Designing a minibinder against an ArsR family transcriptional regulator

The surface that the binder covers is a largely hydrophobic patch of helices and adjoining loops, edged with polar and charged residues. It belongs to an ArsR family transcriptional regulator from Verrucomicrobiota, and the 87-residue binder meets it mainly with its first and fourth helices. All structures and binding effects described here are computed predictions, not experimental measurements.

Target sequence: MIRCTGKLSGICRPGRPRRITLPAWRSARAVDNPSQLFKAFADTTRLRILNLLAQRDHCVCEFQGILRLPQPTISRHLAYLRRSGLVQEARYGKWIMYSLAEPRNEVHAALLHCVRGCFPKIDFLQRDIERDKKTKPILCR

Starting binder sequence: GYSSYSEFAKKLFKFLDKKVDEFAKNGDISKDSRKILKKMLKALMKGDKKKFKKLEKEFKKTLSNASELAKELFYFIVQLHKLFFGQ

Backbone model:
């Protein structure tokens, strides 16, 4: 769900997001591999991306601004997370927005539970959230 | 630390501890990997940084013989330690 807070009232709905659906066989099989899920979480940049996606959907440009990392770096990590089944993308007008994928097994669910409950309390991840809160969402511009 | 933060982390550590046993029972990781990984998770849950670092070195000696799942789980546990304890 996309949120607009503070400066704008209401929910930003410039257009209903259209999910860019990968072939069903690809998405279902990638999430079933515990090794790939653990590997996806074994990188600080991917943890920062997952933490922000737990707050709201983001586009690449928002990640670039909040995380202060080059767009090619962000794009490579997002592609990795998408292939691992942890994130999905959808089109909102001219923007490609990323979101957390629904958990598909118990390992996936346990990892997301930690992302939602543990990550916001960790200093550098909390700082990413604070920067995100001070940024007007792309879909509310 | 904060109780709610600790509760979520403890739930994950306990879940991983059960999964390590399942992985070993299914033959996905060796009994040797299971022993070290479970000790690492226990040290992580207790916040015993010195014991964790000792166990990390011990597991690294077995990396060439560890299954891919054991290796990726090991790296993930090390990442969790860095995340929660700044190392």
């Amino acid at each position: 769900m996309i949120r607009c807070t503070g400066k704008l009232s209401g929910i930003c709905r410039p257009g209903r997001p259209r999910r860019i659906t990968l072939p069903a066989w690809r998405s279902a099989r990638a999430v079933d591999n515990p090794s790939q899920l653990f590997k996806a979480f074994a990188d600080t940049t991917r943890l920062r991306i997952l933490n922000l996606l737990a707050q709201r959907d983001h586009c690449v440009c928002e990640f670039q601004g909040i995380l202060r990392l080059p767009q090619p770096t962000i794009s490579r990590h997002l592609a990795y997370l998408r292939r691992s089944g942890l994130v999905q993308e959808a089109r909102y007008g001219k923007w490609i927005m990323y979101s957390l994928a629904e958990p598909r097994n118990e390992v996936h669910a346990a990892l997301l539970h930690c992302v939602r409950g543990c990550f916001p309390k960790i200093d550098f991840l909390q700082r990413d959230i604070e920067r995100d809160k001070k940024t007007k969402p792309i879909l509310c511009r | 630390g904060y109780s709610s933060y600790s509760e979520f982390a403890k739930k994950l550590f306990k879940f991983l501890d059960k999964k390590v046993d399942e992985f070993a029972k299914n033959g996905d990781i060796s009994k040797d990997s299971r022993k070290i990984l479970k000790k690492m998770l226990k040290a992580l849950m207790k916040g015993d940084k010195k014991k964790f670092k000792k166990l990390e070195k011990e597991f690294k000696k077995t990396l060439s013989n560890a299954s891919e799942l054991a290796k990726e789980l090991f790296y993930f546990i090390v990442q969790l330690h860095k995340l929660f304890f700044g190392q």

Each round alters the working design, meaning the best binder so far, and is compared with it.

1. What does phenylalanine in place of Leu12 do? It is predicted to be advantageous and enters the working design. The leucine, in the binder's first helix, lies against the target's Ala110 and Cys114. Phenylalanine keeps both and also reaches target Leu111, so the larger ring probably fills this hydrophobic spot more completely.

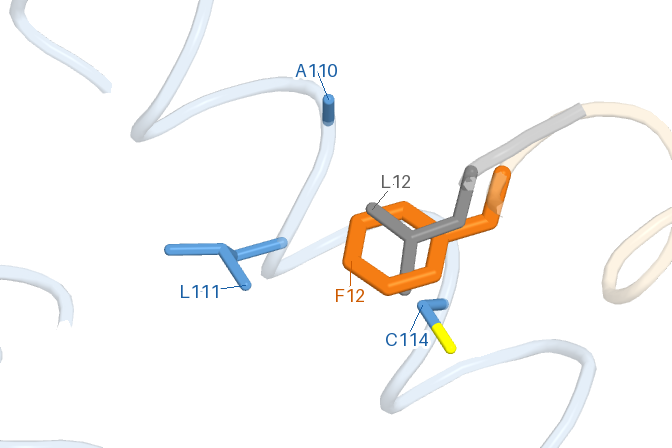
Phenylalanine in place of Leu12 beside target Ala110, Leu111 and Cys114, with the old side chain gray, the new one orange and target residues blue. Dashes in these pictures mark polar contacts in a single prediction; a bond that most other predictions lack is treated as absent in the text.

2. How does aspartate in place of Phe8 fare? The substitution is predicted to be damaging and is dropped. Both side chains rest on the target's Gly117 from the first helix, so the contacts do not explain the loss. Holding a negative charge against an uncharged surface may be costly.

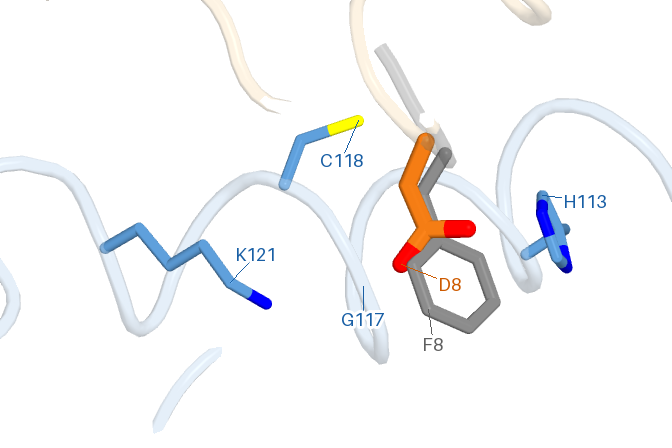
Aspartate in place of Phe8, near target His113, Gly117, Cys118 and Lys121.

3. What follows from proline in place of Ala9? The prediction is a highly damaging one, so alanine stays. Proline presses on the target's Cys118, which alanine only grazes, but binder Ser6 loses target Lys121 and binder Leu83 loses target Phe119. Proline lacks the backbone hydrogen that helical hydrogen bonding uses, and may distort the first helix.

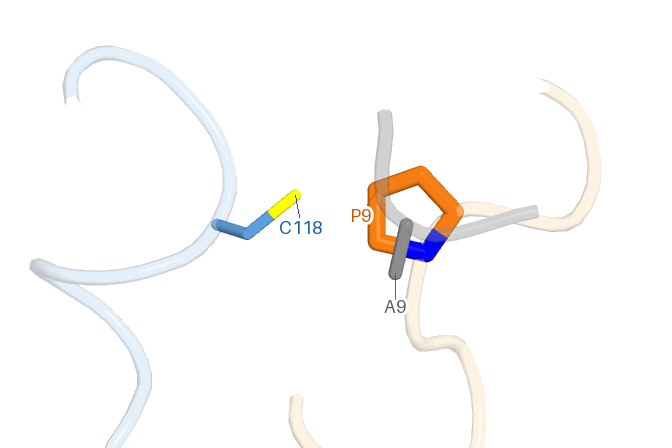
Proline in place of Ala9, beside target Cys118.

4. What about methionine in place of Phe23, together with isoleucine in place of Leu83? The pair is predicted to be very damaging and is set aside. In the first helix, methionine still meets the target's Phe38, though without a ring. In the fourth, isoleucine keeps target Leu47, Phe119, Ile122 and Phe124 but loses Leu125. Either new shape could fit less well, and their effects cannot be separated.

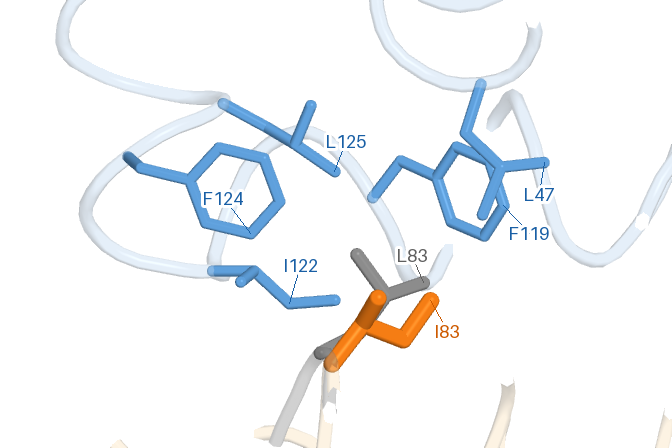
Isoleucine in place of Leu83, among target Leu47, Phe119, Ile122, Phe124 and Leu125.

5. How does the design respond to histidine in place of Phe8? This substitution is predicted to be advantageous and is carried forward. Histidine keeps the contact with the target's Gly117 and adds one with His113. A polar, mostly uncharged side chain may suit this edge of the patch better than either phenylalanine or aspartate.

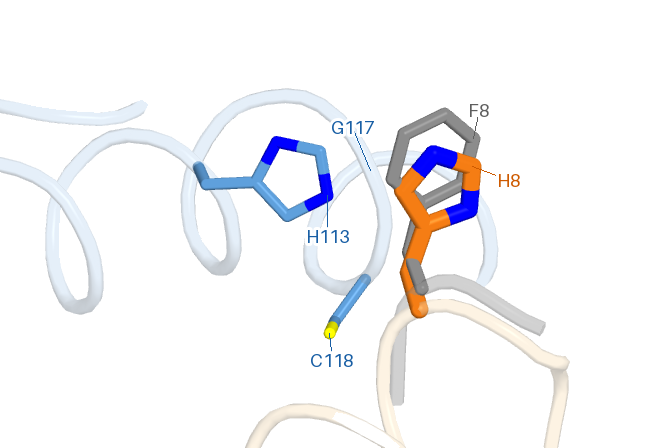
Histidine in place of Phe8, near target His113, Gly117 and Cys118.

6. What is the effect of tyrosine in place of Phe76? It is predicted to be severely damaging and is not adopted in this round. From the fourth helix, phenylalanine nestles against the target's Phe38, Phe41 and Leu111, whereas tyrosine meets Phe38 and Ala42. Binder Phe12 also loses target Leu111, and binder Leu16 loses target Phe38. With these neighbors, the added hydroxyl seems to unsettle the hydrophobic center.

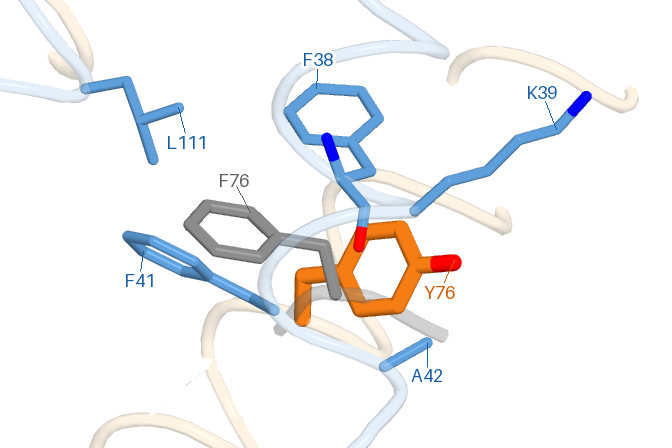
Tyrosine in place of Phe76, near target Phe38, Phe41, Ala42 and Leu111.

7. What happens with lysine in place of Gln79? A strongly damaging effect is predicted, and glutamine remains. This fourth-helix glutamine hydrogen-bonds to the target's Thr44 and touches Ala42, Asp43 and Leu47. Lysine keeps the Thr44 bond and adds one to the Ala42 backbone, but leaves Asp43 and Leu47, while binder Phe12 and Leu16 lose contacts too. The extra bond apparently cannot pay for looser packing.

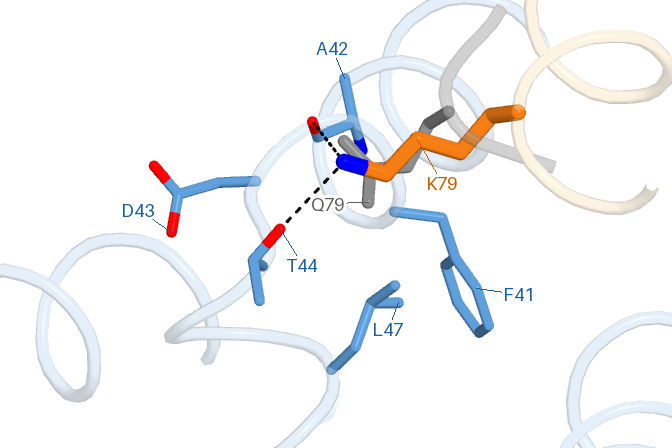
Lysine in place of Gln79, near target Ala42, Asp43, Thr44 and Leu47.

8. Where does phenylalanine in place of Lys19 lead? It is predicted to be highly damaging and is discarded. The lysine, in the first helix, forms a salt bridge with the target's Glu106, which phenylalanine cannot do. No reliable bound arrangement emerges for the variant, so its contacts are unknown, but the lost charge pairing is a plausible cause.

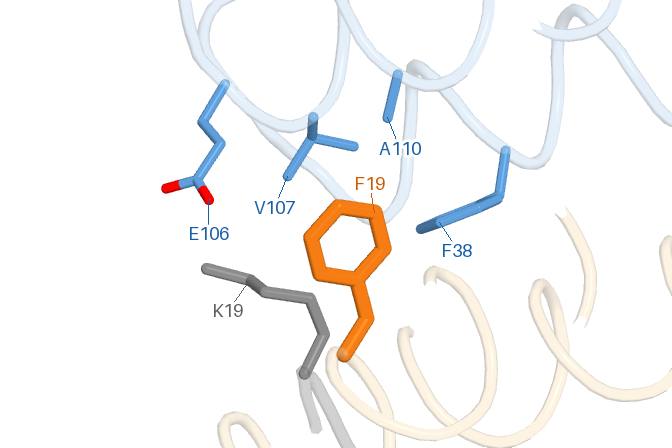
Phenylalanine in place of Lys19, with target Phe38, Glu106, Val107 and Ala110.

9. And phenylalanine in place of Lys19 combined with tyrosine in place of Phe76? Together they are predicted to be very damaging, and the working design stands. Again the complex cannot be modelled with confidence. The pair removes the salt bridge to the target's Glu106 and alters the ring facing target Phe38, Phe41 and Leu111; neither substitution rescues the other.

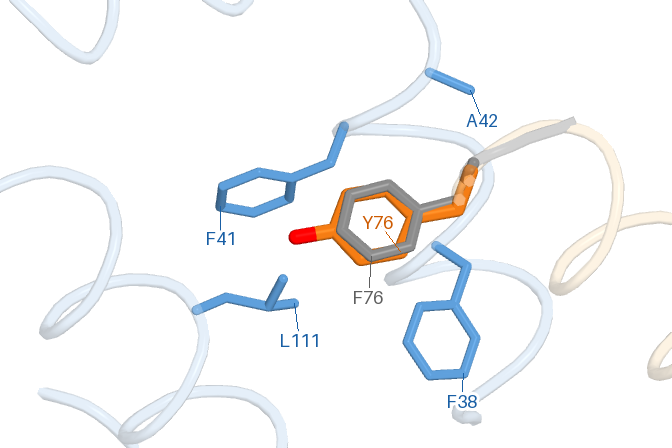
Tyrosine in place of Phe76, laid onto the working design's pose near target Phe38, Phe41, Ala42 and Leu111.

10. What comes of leucine in place of Tyr2 with isoleucine in place of Lys19? The combination is predicted to be severely damaging and is left behind. Binder position 2, in a loop, has no lasting hold on the target with either residue. Isoleucine gives up the bridge to target Glu106 and merely brushes Phe38 and Val107. That makes position 19 the likelier cause, although neither substitution is tested alone.

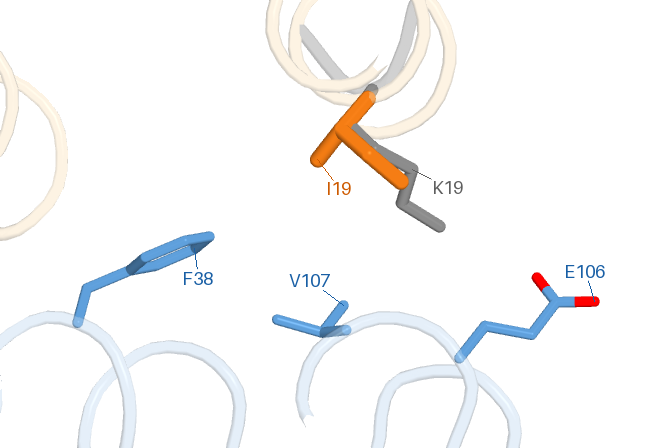
Isoleucine in place of Lys19, near target Phe38, Glu106 and Val107.

11. How does methionine in place of Phe15 perform? It is predicted to be strongly damaging, so phenylalanine is retained. The first-helix ring spreads across the target's Glu106, Val107 and Ala110, while methionine reaches only Ala110. A slim, flexible chain probably cannot cover this stretch of helix as a broad ring does.

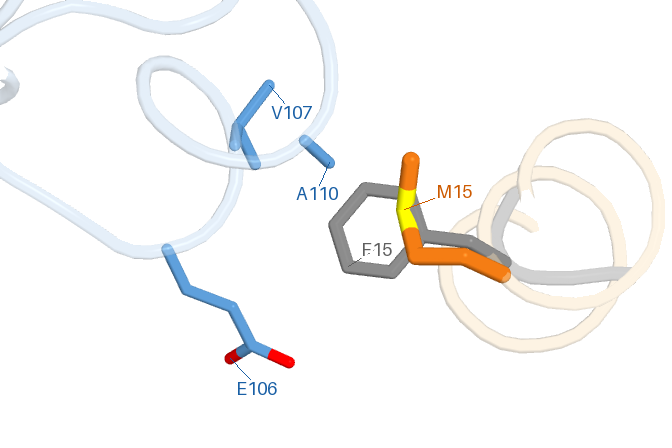
Methionine in place of Phe15, near target Glu106, Val107 and Ala110.

12. What results from histidine in place of Phe12 plus aspartate in place of Glu68? The predicted effect is highly damaging, and neither is kept. Histidine holds on to the target's Cys114 but trades Ala110 and Leu111 for His113 and Cys118. In the fourth helix, Asp68 makes a backbone hydrogen bond to target Ser35, which glutamate scarcely reaches. A polar ring in a hydrophobic spot is the more obvious suspect, though the pairing leaves this unproven.

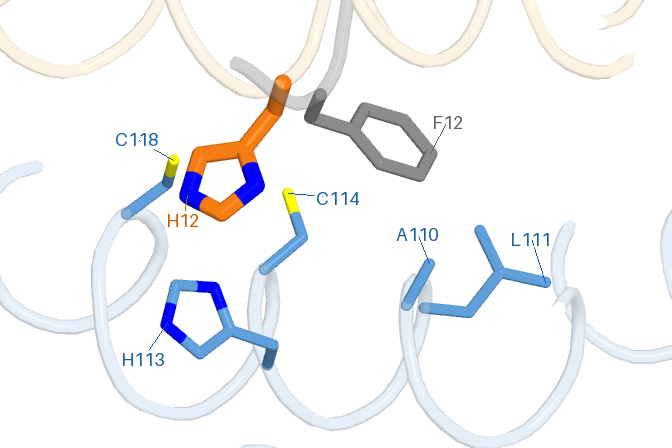
Histidine in place of Phe12, near target Ala110, Leu111, His113, Cys114 and Cys118.

13. What does lysine in place of Phe76 bring? This is predicted to be very damaging and goes no further. The variant yields no trustworthy model of the complex. Lysine would replace the ring against the target's Phe38, Phe41 and Leu111 with a charge that has no partner among them, which is probably expensive.

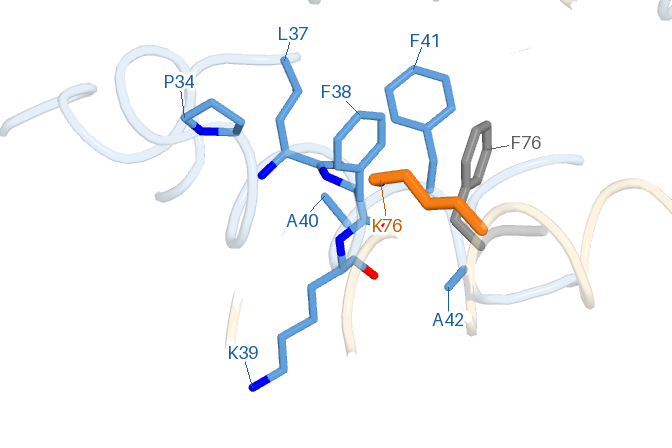
Lysine in place of Phe76, laid onto the working design's pose near target Phe38, Phe41 and Ala42.

14. How do aspartate in place of Glu72 and tyrosine in place of Phe76 behave together? They are predicted to be advantageous, and both join the working design. Asp72, a helical turn from position 76, keeps glutamate's contacts with the target's Ser35 and Lys39 and adds a hydrogen bond to Ser35. Tyrosine now retains target Phe38, Phe41 and Leu111 while gaining Ala42. Binder Ser6 also bonds to the backbone of target Gly117, though binder Leu83 loses target Ile122 and Leu125. Given round 6, the shorter acid appears to let tyrosine settle in, but aspartate is not tested alone, so tyrosine's own contribution is unclear.

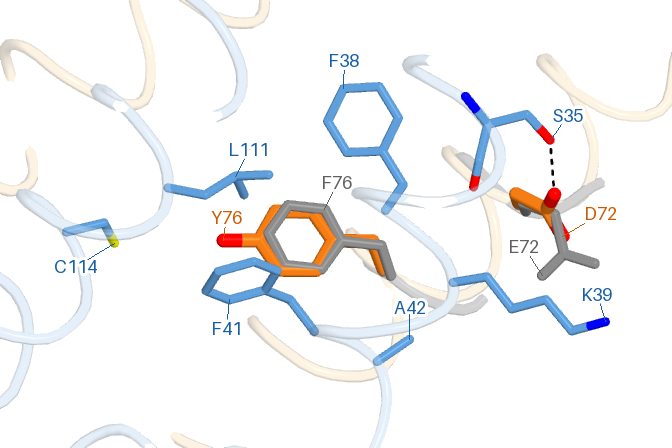
Aspartate in place of Glu72 and tyrosine in place of Phe76, near target Ser35, Phe38, Lys39, Phe41, Ala42 and Leu111.

15. What difference does tyrosine in place of Phe23 make? It is predicted to be tolerated, with essentially no change, and phenylalanine stays. Both rings lie against the target's Pro34 and Phe38. The hydroxyl finds no partner on the target and seems not to get in the way.

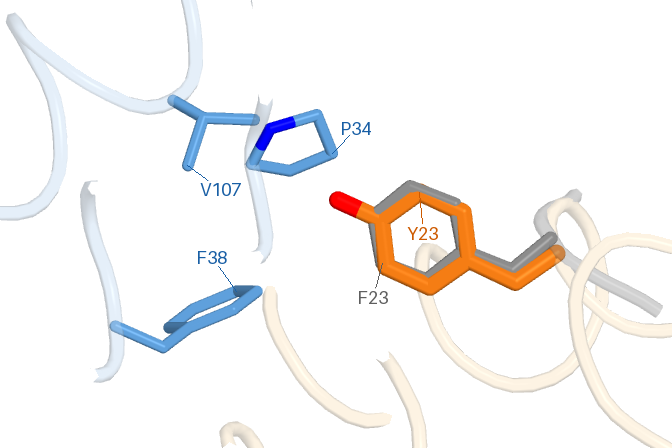
Tyrosine in place of Phe23, near target Pro34, Phe38 and Val107.

16. What happens with leucine in place of Phe84? The substitution is predicted to be damaging and is passed over. Phenylalanine, in the fourth helix, touches the target's Phe119 and Ile122, but leucine keeps only Ile122. Binder Ser6 also loses its hold on target Gly117 and Pro120. The smaller side chain may be unable to span this target loop.

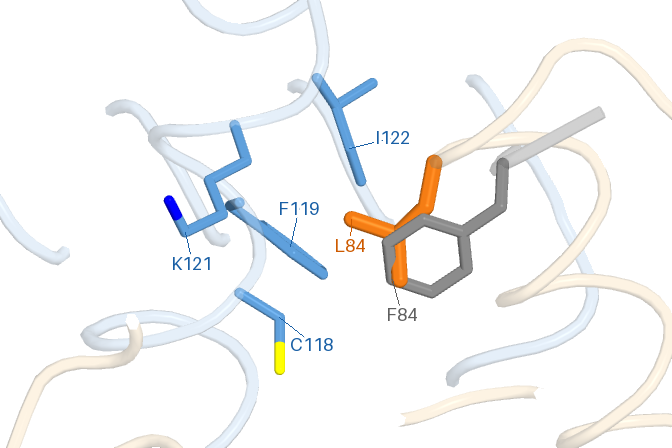
Leucine in place of Phe84, near target Cys118, Phe119, Lys121 and Ile122.

17. How does valine in place of Leu16 turn out? It is predicted to be tolerated but brings no gain, so leucine remains. Leucine reaches from the first helix to the target's Phe38, while the shorter valine makes no consistent contact. That contact may matter little because other binder residues also cover Phe38.

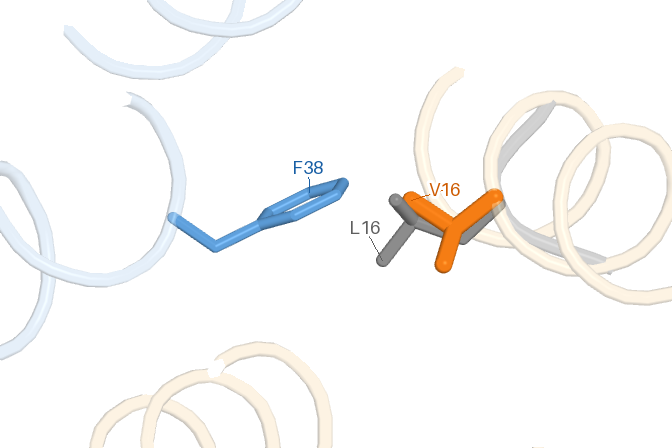
Valine in place of Leu16, near target Phe38.

18. What of glutamate in place of Leu69 alongside tyrosine in place of Phe84? This pair is predicted to be damaging and is not taken up. In the fourth helix, leucine covers the target's Pro34, Ser35 and Phe38; glutamate meets Ser35 and Gln36 instead, and binder Phe23 also loses Pro34 and Phe38. Tyrosine keeps target Phe119 and Ile122 and adds a hydrogen bond to the Cys118 backbone. The lost hydrophobic cover points toward glutamate, though the effects are not isolated.

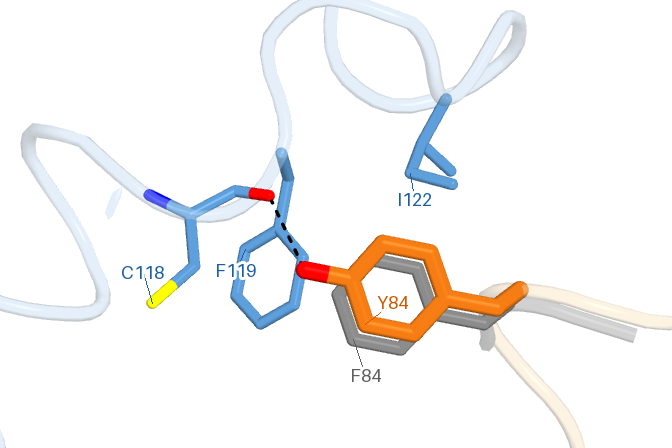
Tyrosine in place of Phe84, near target Cys118, Phe119 and Ile122.

19. What does serine in place of His8 do? It is predicted to be tolerated, about level with histidine, which stays. Serine keeps the target's Gly117 but loses His113. This suggests that the His113 contact is dispensable, and that being polar without a negative charge matters more here than size.

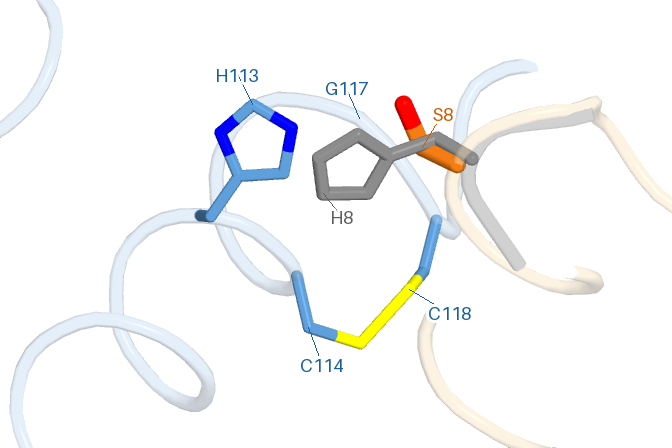
Serine in place of His8, near target His113, Cys114, Gly117 and Cys118.

The best design overall is the one from round 14, carrying His8, Phe12, Asp72 and Tyr76. It is predicted to bind far better than the starting design, and its interface is modelled with confidence.

Final binder sequence: GYSSYSEHAKKFFKFLDKKVDEFAKNGDISKDSRKILKKMLKALMKGDKKKFKKLEKEFKKTLSNASELAKDLFYYIVQLHKLFFGQ

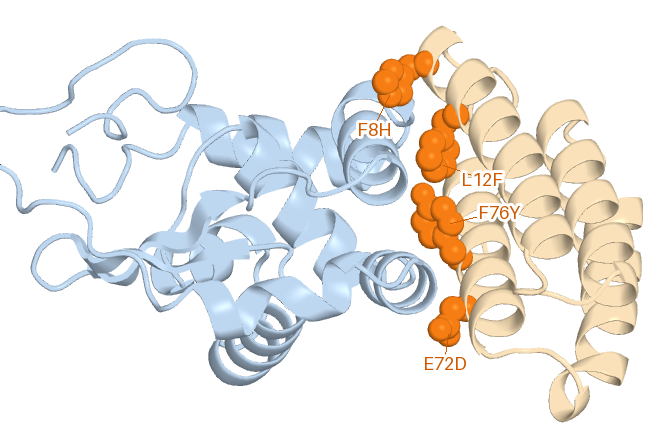
The whole final complex, with the target pale blue, the binder pale orange and side chains that differ from the start as orange spheres.

What, then, does this target want from a binder? The predictions favor aromatic rings over its hydrophobic center: binder Phe12 on target Ala110, Leu111 and Cys114, binder Phe15 on target Val107 and Ala110, and binder position 76 on target Phe38, Phe41 and Leu111. Tyrosine at 76 is favored only in the company of Asp72. Toward the ends of the patch, they favor Phe84 against target Phe119 and Ile122, either phenylalanine or tyrosine at 23 against target Pro34 and Phe38, and, less certainly, leucines at 69 and 83.

Among polar residues, the predictions favor binder Lys19 paired with target Glu106, binder Gln79 bonded to target Thr44, and binder Asp72 bonded to target Ser35. Binder position 8 does well with histidine or serine, and position 16 accepts leucine or valine. The things to avoid are proline at 9, aspartate at 8, lysine at 76 or 79, a hydrophobic residue at 19, and slimmer side chains at 15 or 84.